The starting design is a 63-residue minibinder that lays a β-sheet and a C-terminal tail against its target, a bacterial SnoaL-like domain-containing protein.

Target sequence: MMANQEMETLIHKYVTAYNNFDIEGMIALVHPEVVFKNVTGSNVNVELIGIEELRKLATESKSLFSSRQQTIRDLTFNQDKVMLQIDYEAVLAVDFPNGMKTGDTLRLNGCSEFEFKDGKIFKITDYS

Starting binder: MRYVEVEVRGKTFRIPIPDDAKDVKFDAVELDNGSVVFVIYTDDGTEKYYYVNKDGKAYPLWF

Structure prediction before any mutation:
Amino acid sequence: MMANQEMETLIHKYVTAYNNFDIEGMIALVHPEVVFKNVTGSNVNVELIGIEELRKLATESKSLFSSRQQTIRDLTFNQDKVMLQIDYEAVLAVDFPNGMKTGDTLRLNGCSEFEFKDGKIFKITDYS
Amino acid sequence: MRYVEVEVRGKTFRIPIPDDAKDVKFDAVELDNGSVVFVIYTDDGTEKYYYVNKDGKAYPLWF
């Protein structure tokens, strides 16, 4: 079982890699059978399994932004799970359907839960 | 379960919305790579943003 400091260290490294568009840096920190979930209310909207699906998503989605920054505002530990409250700031590289333009700054809040296996990030659940 | 259906270039996407939403509005745009940016306008005046890949899977933008 990982100590809280080890879990927190992996999360910060992952967020740093994310912020730098360092896809292989993100992948190096996750379990080969990594799971991503997106949950709205009680429903699982999407599930992504494995490093290749993660690489594809990260590669395809990075073109949305010219810069992006997750800032962790709160970390809450529950056994081997960590709940994050995230502030997100990103500069658009494409026009959005709500009228925002390339070069505009998008700001929003996010909530994610991280789980770990074999010293790696094993599951990330985004609550939207 | 409540959904909005979005048709983009002949493909239909189903995006779940909150069960208690009363006046749901949305916008969508397809990007050059075939993915979609989807925006839901919620009752409290906030906007929820999703990246929808070519397979129809929706992720929040901070993924």
């Amino acid at each position: 079982m990982m100590a809280n400091q080890e879990m927190e260290t992996l999360i910060h490294k992952y967020v740093t890699a994310y912020n730098n568009f360092d896809i292989e840096g993100m992948i190096a920190l996750v379990h080969p059978e990594v799971v991503f979930k997106n949950v709205t209310g009680s429903n699982v909207n999407v599930e992504l399994i494995g490093i290749e699906e993660l690489r594809k998503l990260a590669t395809e989605s990075k073109s949305l932004f010219s810069s992006r920054q997750q800032t962790i505002r709160d970390l809450t530990f529950n056994q081997d799970k960590v709940m994050l409250q995230i502030d997100y700031e990103a500069v658009l590289a494409v026009d959005f359907p709500n009228g925002m333009k390339t070069g505009d700054t998008l700001r929003l809040n996010g909530c994610s839960e991280f789980e770990f296996k074999d010293g790696k990030i094993f599951k990330i659940t985004d609550y939207s | 379960m409540r959904y909005v259906e979005v048709e983009v270039r002949g493909k239909t996407f189903r995006i779940p919305i909150p069960d208690d939403a009363k006046d749901v509005k949305f916008d969508a745009v397809e990007l050059d790579n075939g993915s979609v940016v989807f925006v839901i306008y919620t009752d409290d005046g906030t906007e929820k943003y999703y990246y929808v890949n070519k397979d129809g899977k929706a992720y929040p933008l901070w993924f």

The binder's Val29, Val37, Val39 and Tyr49 cover a target loop bearing Phe96 and Pro97, while its Tyr51 rests against the target helix that carries Leu57 and Leu64. The tail, Pro60 to Phe63, reaches in among the target's strands and helices. All structures here are computed, so every effect on binding is a prediction, not a measurement.

Step 1 combines L31A/Y49A/F63L. Leu31 only grazes the target's Leu64 and Val94, Tyr49 lies against its Phe96, Leu106 and Leu108 and hydrogen-bonds to Asn98, and Phe63 meets its Phe36 and Leu57. Predicted affinity decreases sharply, and the binder has no reliable modelled placement. Shrinking three hydrophobic side chains probably removes too much packing, though their separate costs are unknown.

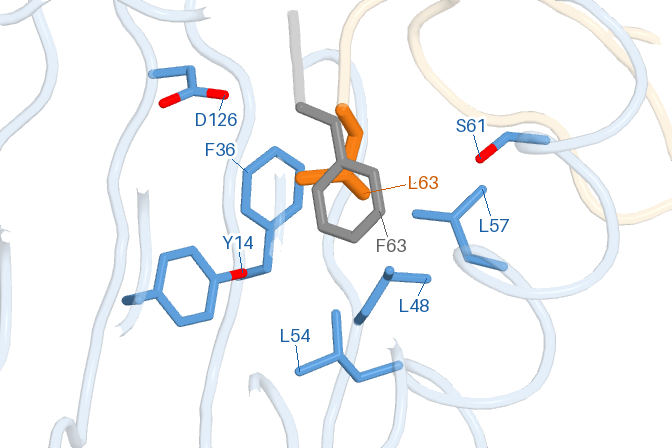
F63L, with the old side chain in gray, the new one in orange and target residues, including Phe36, Leu48 and Leu57, in blue. These views use one predicted model apiece and draw its polar contacts as dashes; the text follows the consensus of the predictions, so the two can differ.

Step 2 makes Y50F/W62R/F63I. Tyr50 hydrogen-bonds to the target's Ser128, and Phe63 touches Phe36 and Leu57. Trp62 nestles among the target's Tyr88, Gly110, Asp126 and Ser128, with backbone hydrogen bonds to Tyr18 and Gln70. The set is predicted to be deleterious. Arg62 gains a salt bridge to Asp126 and a hydrogen bond to Ser112, and Ile63 finds hydrophobic neighbors, but the backbone bonds at 62 vanish and Phe50 makes no lasting contact. The new polar pairings apparently fail to cover the losses.

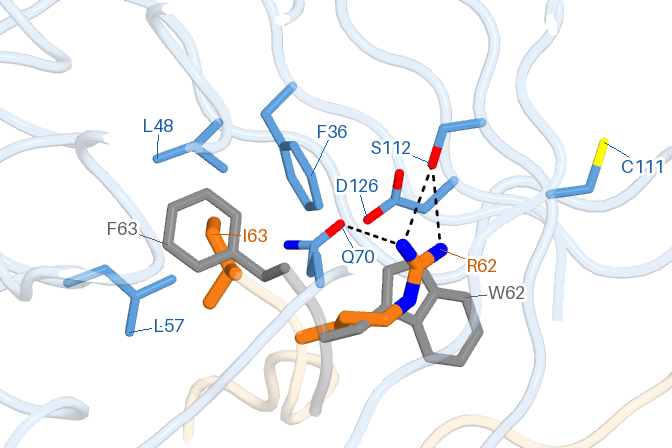
W62R and F63I among the target's Phe36, Leu57, Ser112 and Asp126.

Step 3, F63W, enlarges the ring that sits against the target's Phe36 and Leu57. It is predicted to be neutral. Trp63 keeps both partners, reaches Tyr18, Met26 and Ala58, and hydrogen-bonds to Ser61 and, through its backbone, Gln70. The binder's Tyr50, Lys54 and Pro60 lose interactions, which may cancel the gain.

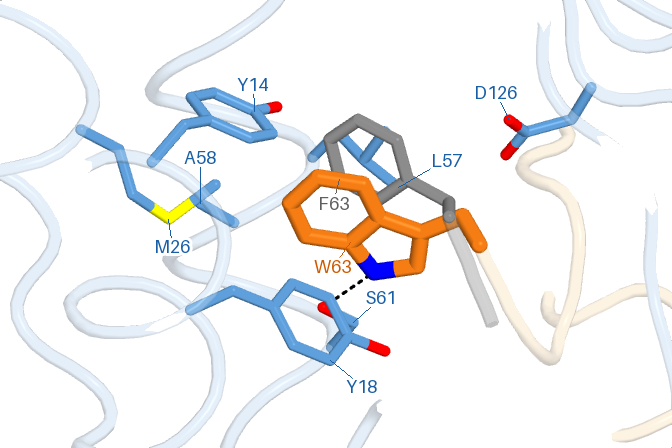
F63W with the target's Tyr18, Met26, Leu57, Ala58 and Ser61.

Step 4 is Y49H/K57R/P60E. Tyr49 covers the target's Phe96, Leu106 and Leu108, Lys57 touches its Val46 and bonds to the backbone of its Glu47, and Pro60 lies against Asn38, Asp126 and Ser128. These mutations are expected to reduce affinity. His49 retains Phe96 and the bond to Asn98 but loses both leucines. Arg57 pairs with the target's Glu53, and Glu60 bonds to Ser128. Lost hydrophobic cover is a plausible cause, as is a negative charge placed near Asp126.

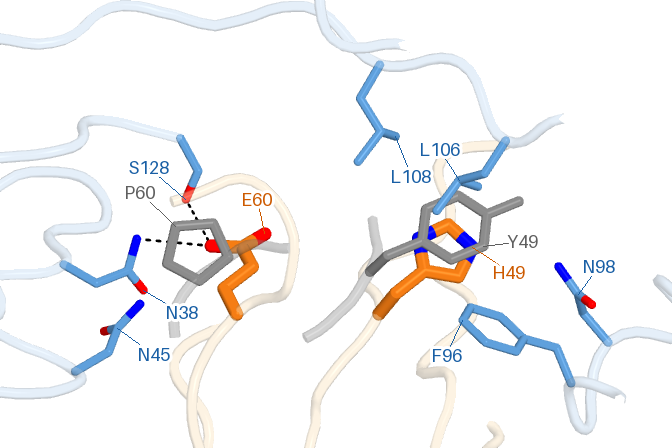
Y49H and P60E with the target's Phe96, Asn98, Leu106, Leu108 and Ser128.

In step 5, V37A trims a valine that contacts the target's Phe96 and Pro97. The variant is a poorer predicted binder. Ala37 reaches only Phe96, suggesting that a methyl group is too small to fill the space beside this loop.

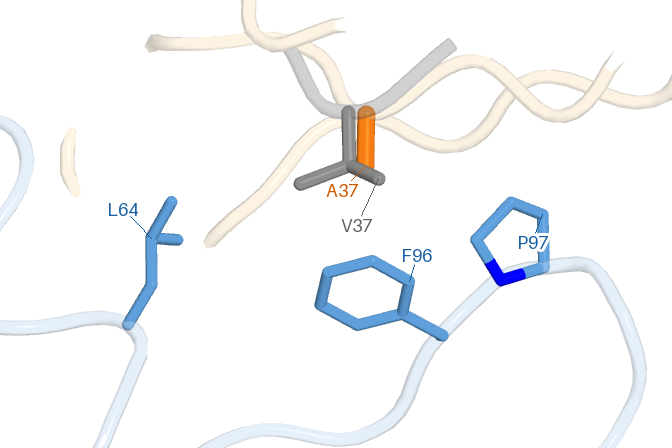
V37A beside the target's Leu64, Phe96 and Pro97.

Step 6, Y59F, removes the hydroxyl from a ring lying against the target's Val46, Leu48 and Leu57. The mutation is predicted to be tolerated, with little net change. Phe59 holds those contacts and adds Phe36, so the ring seems to be what this nonpolar patch uses.

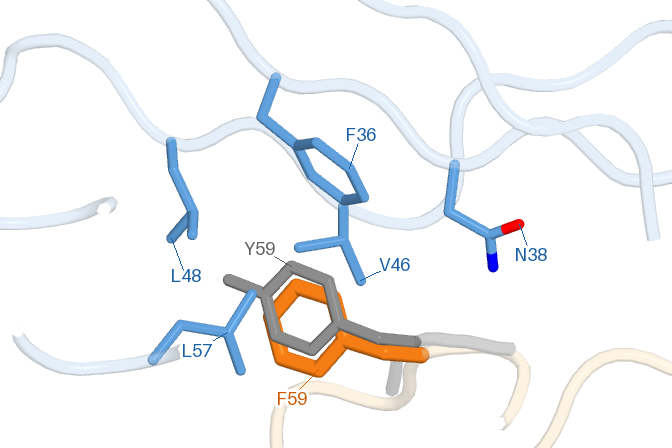
Y59F with the target's Phe36, Val46, Leu48 and Leu57.

Step 7 introduces E47Q/Y49S/W62V. The binder's Glu47 and Tyr49 both hydrogen-bond to the target's Asn98, with Tyr49 also covering Phe96 and nearby leucines, while Trp62 sits between Tyr88 and Asp126. Predicted affinity decreases, and the binder shifts position. Gln47 preserves its bond, but Ser49 has no persistent partner, and Val62 touches Tyr88 and Leu108 without the backbone bonds. Losing two large aromatics is the likely problem.

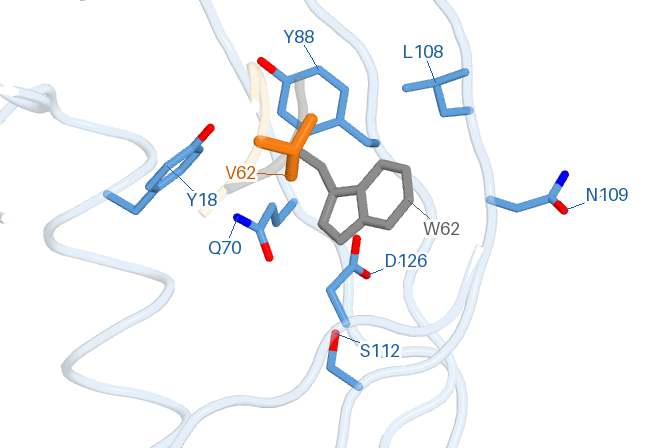
W62V with the target's Tyr18, Gln70, Tyr88, Leu108 and Asp126.

Step 8, P60V, replaces the proline next to the target's Asn38, Asp126 and Ser128. Predicted affinity is essentially unchanged. Val60 keeps only Asp126, while the binder's Leu61 picks up the target's Leu108. The tail appears not to depend on proline's rigidity.

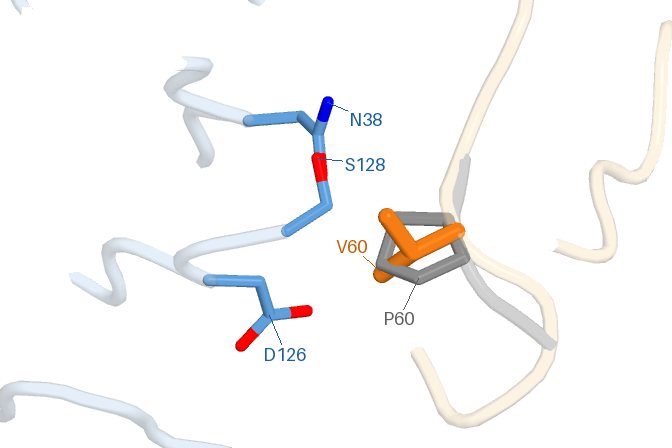
P60V near the target's Asn38, Asp126 and Ser128.

Step 9 changes three consecutive residues, Y59L/P60I/L61F. Tyr59 meets the target's Val46, Leu48 and Leu57, Pro60 its Asn38, Asp126 and Ser128, and Leu61 its Phe65 and Phe96. The combination is predicted to be damaging. Leu59 reaches Phe36 but gives up Leu48 and Leu57, Ile60 loses Asp126, and Phe61 loses Phe96. The tail is still hydrophobic, so a mismatch in shape may be responsible.

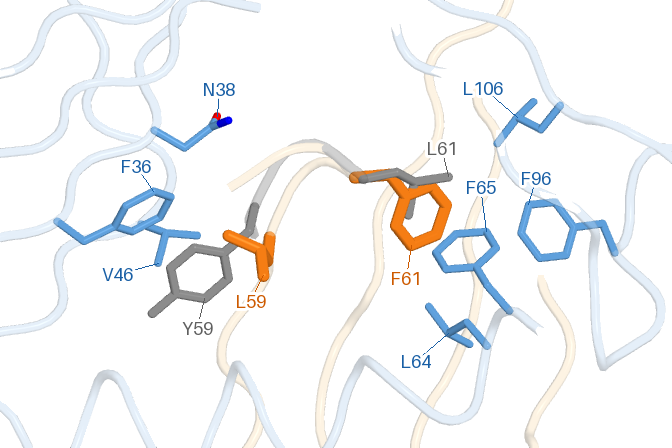
L61F and Y59L with the target's Phe36, Val46, Phe65 and Phe96.

Step 10, K54R, alters the lysine that forms a salt bridge with the target's Glu60. The swap is predicted to be neutral. Arg54 makes the same bridge, as fits its matching charge.

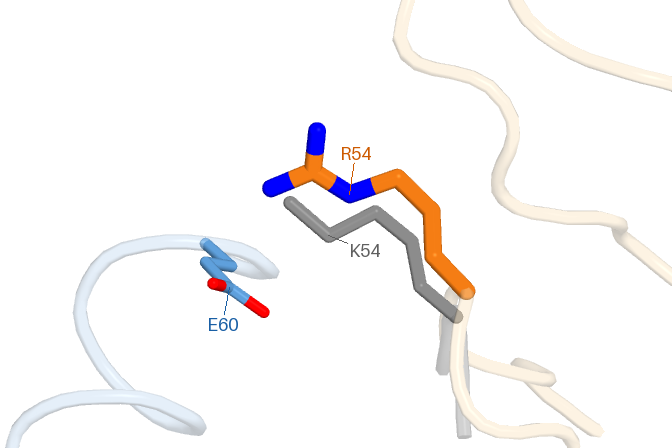
K54R opposite the target's Glu60.

Step 11, L61Y, concerns the leucine tucked against the target's Phe65 and Phe96. It is predicted to be strongly deleterious, and no dependable bound arrangement emerges. There are no new contacts to interpret, but a bulky ring with a polar tip may not fit this nonpolar space.

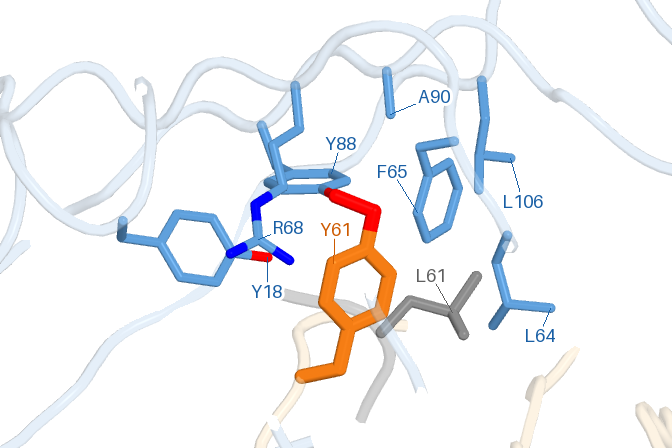
L61Y amid the target's Tyr18, Phe65, Arg68, Tyr88 and Leu106.

Step 12, L31T, changes a residue in marginal contact with the target's Leu64 and Val94. It is expected to reduce affinity. Thr31 does settle against Val94, so the local contacts do not explain the result. Farther away, the binder's Glu47 and Tyr50 lose their hydrogen bonds to the target.

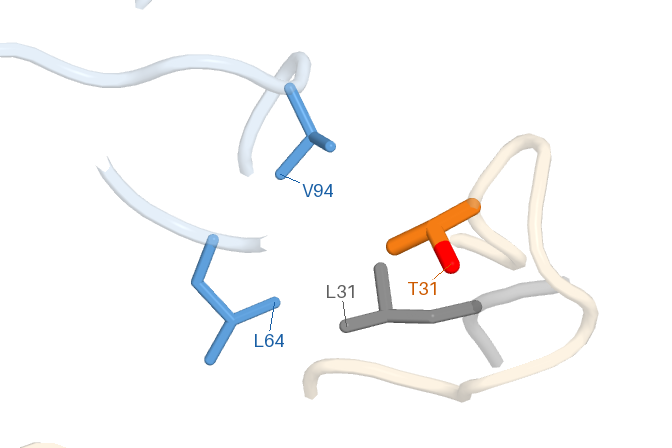
L31T beside the target's Leu64 and Val94.

Step 13, L61P, again replaces the leucine that touches the target's Phe65 and Phe96. The result is a poorer predicted binder. Pro61 keeps Phe65 but, like Phe61 earlier, misses Phe96. Leucine's size and flexibility may be what allow it to meet both rings.

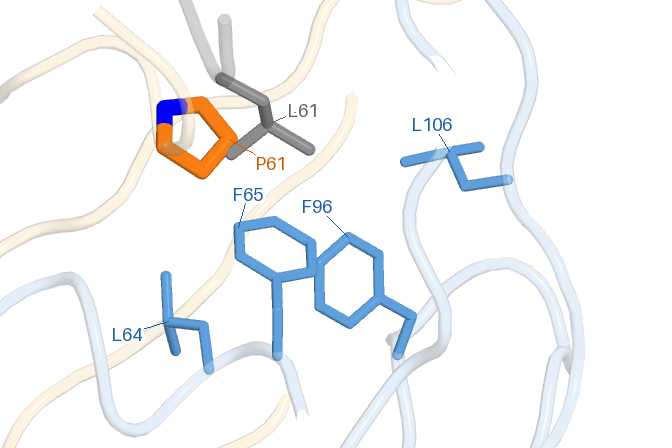
L61P with the target's Leu64, Phe65, Phe96 and Leu106.

Step 14 joins Y59F/W62R/F63I. Tyr59 and Phe63 share the target's Leu57, and Trp62 lies against Tyr88 and Asp126 with its backbone bonded to Tyr18 and Gln70. Predicted affinity decreases. Phe59 preserves the tyrosine's contacts, and Arg62 again pairs with Asp126 and Ser112 while losing those backbone bonds. Ile63 makes only a backbone bond to Tyr18. Because Y59F alone is neutral, the cost probably lies in W62R, F63I or both.

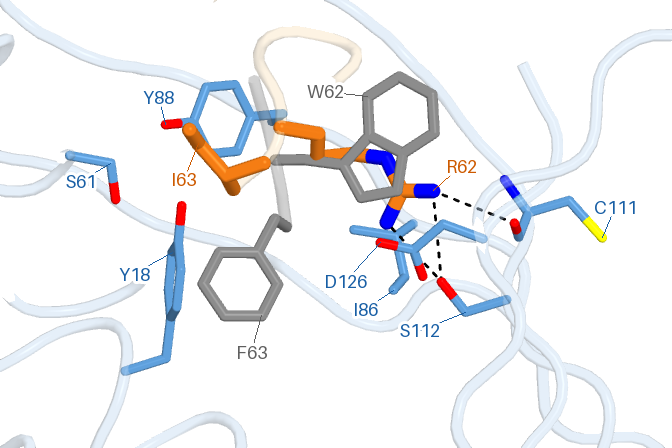
W62R and F63I with the target's Tyr18, Tyr88, Cys111, Ser112 and Asp126.

Step 15, V37I, lengthens the side chain facing the target's Phe96 and Pro97. It is predicted to be beneficial and becomes the running best, displacing the starting design. Ile37 keeps both contacts and extends to the target's Leu64. Alanine, valine and isoleucine thus rank in order of size, which suggests a hydrophobic gap being filled. The gain comes despite the loss of the binder's Lys54 salt bridge.

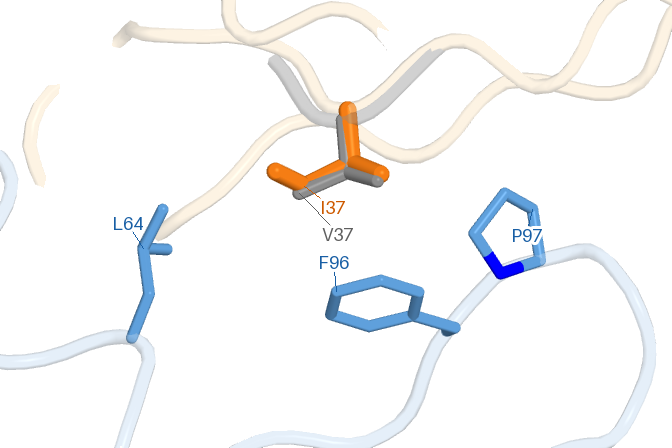
V37I with the target's Leu64, Phe96 and Pro97.

Step 16 adds A58L/Y59F/P60S to the V37I design. Here Ala58 only brushes the target's Asn38 and Glu47, Tyr59 touches its Phe36, Glu47 and Leu57 and bonds to that glutamate's backbone, and Pro60 meets Asp126 and Ser128. The set is expected to enhance affinity and is carried forward. Leu58 rests on the target's Asn45, Phe59 spans Phe36, Val46, Leu48 and Leu57, and Ser60 hydrogen-bonds to Asp126. Added packing and a small donor beside the carboxylate could both help, but no single mutation can be credited.

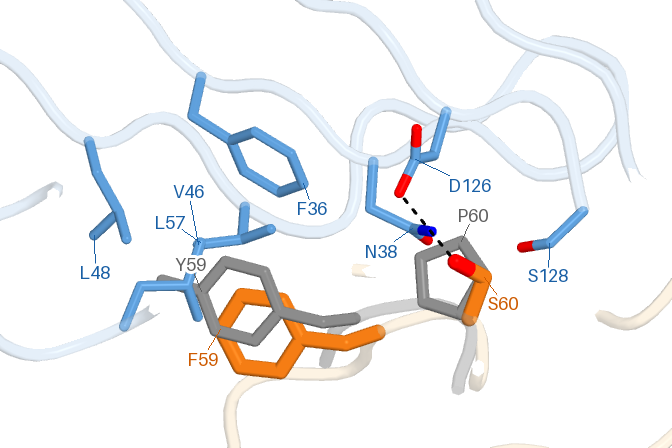
Y59F and P60S with the target's Phe36, Val46, Leu48, Leu57 and Asp126.

Step 17 applies D27E/Y51F/N53T to the new running best. Asp27 touches the target's Pro97 and bonds to the Asn98 backbone, Tyr51 lies against Glu60 and Leu64 and hydrogen-bonds to Glu60, and Asn53 skims that same glutamate. This is predicted to be damaging. Glu27 drifts to the edge of contact, and although Phe51 and Thr53 both touch the target's Glu60, neither bonds to it. Covering a carboxylate while removing its hydrogen-bond partner is a possible cause.

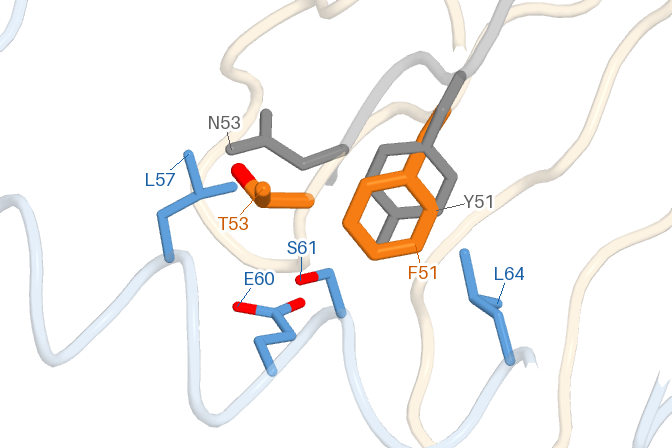
Y51F and N53T with the target's Leu57, Glu60, Ser61 and Leu64.

Step 18 tests D27E alone, at the aspartate that meets the target's Pro97 and the backbone of Asn98. It is predicted to be neutral and is not kept. Glu27 retains the backbone bond, which points to Y51F, N53T or their combination with D27E as the source of the previous step's loss.

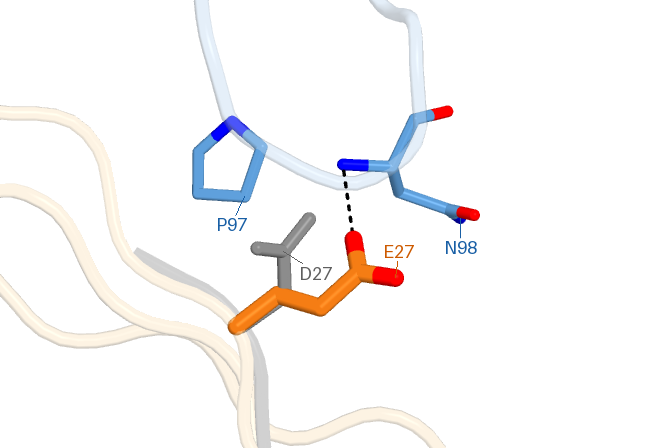
D27E beside the target's Pro97 and Asn98.

The overall best is the step 16 design, V37I/A58L/Y59F/P60S. It is a far better predicted binder than the start, and its interface is modelled with confidence.

Final binder: MRYVEVEVRGKTFRIPIPDDAKDVKFDAVELDNGSVIFVIYTDDGTEKYYYVNKDGKLFSLWF

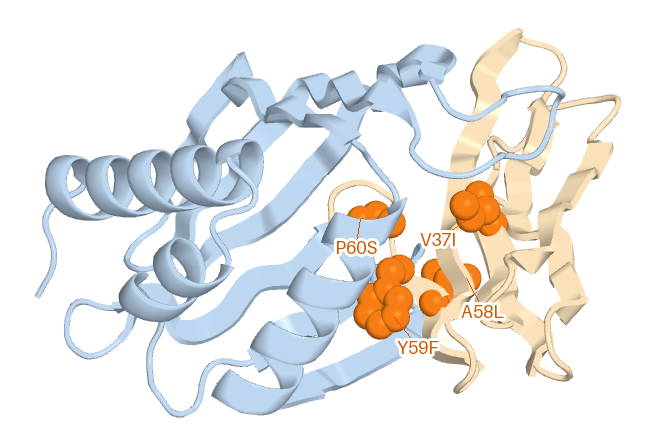
The final complex, with the target in pale blue, the binder in pale orange and side chains that differ from the start as orange spheres.

The predictions favor well-fitted hydrophobic cover on the target's Phe96 and Pro97: isoleucine at binder position 37, tyrosine at 49 and, for less clear reasons, leucine at 31. In the tail, they favor an aromatic ring at 59 for the patch around the target's Val46 and Leu57, leucine at 61 against Phe96, tryptophan at 62 between Tyr88 and Asp126, and phenylalanine or tryptophan at 63. The support for 49, 62 and the exclusion of smaller residues at 59 and 63 comes from combined mutations. So does the case for Leu58, for Ser60 facing the target's Asp126, and for keeping Tyr51 bonded to the target's Glu60.

Conservative swaps at binder positions 27 and 54 make little predicted difference. The changes to avoid are shrinking residue 37, putting a ring or proline at 61, and trading the large aromatics for small or charged side chains, even when a new salt bridge forms.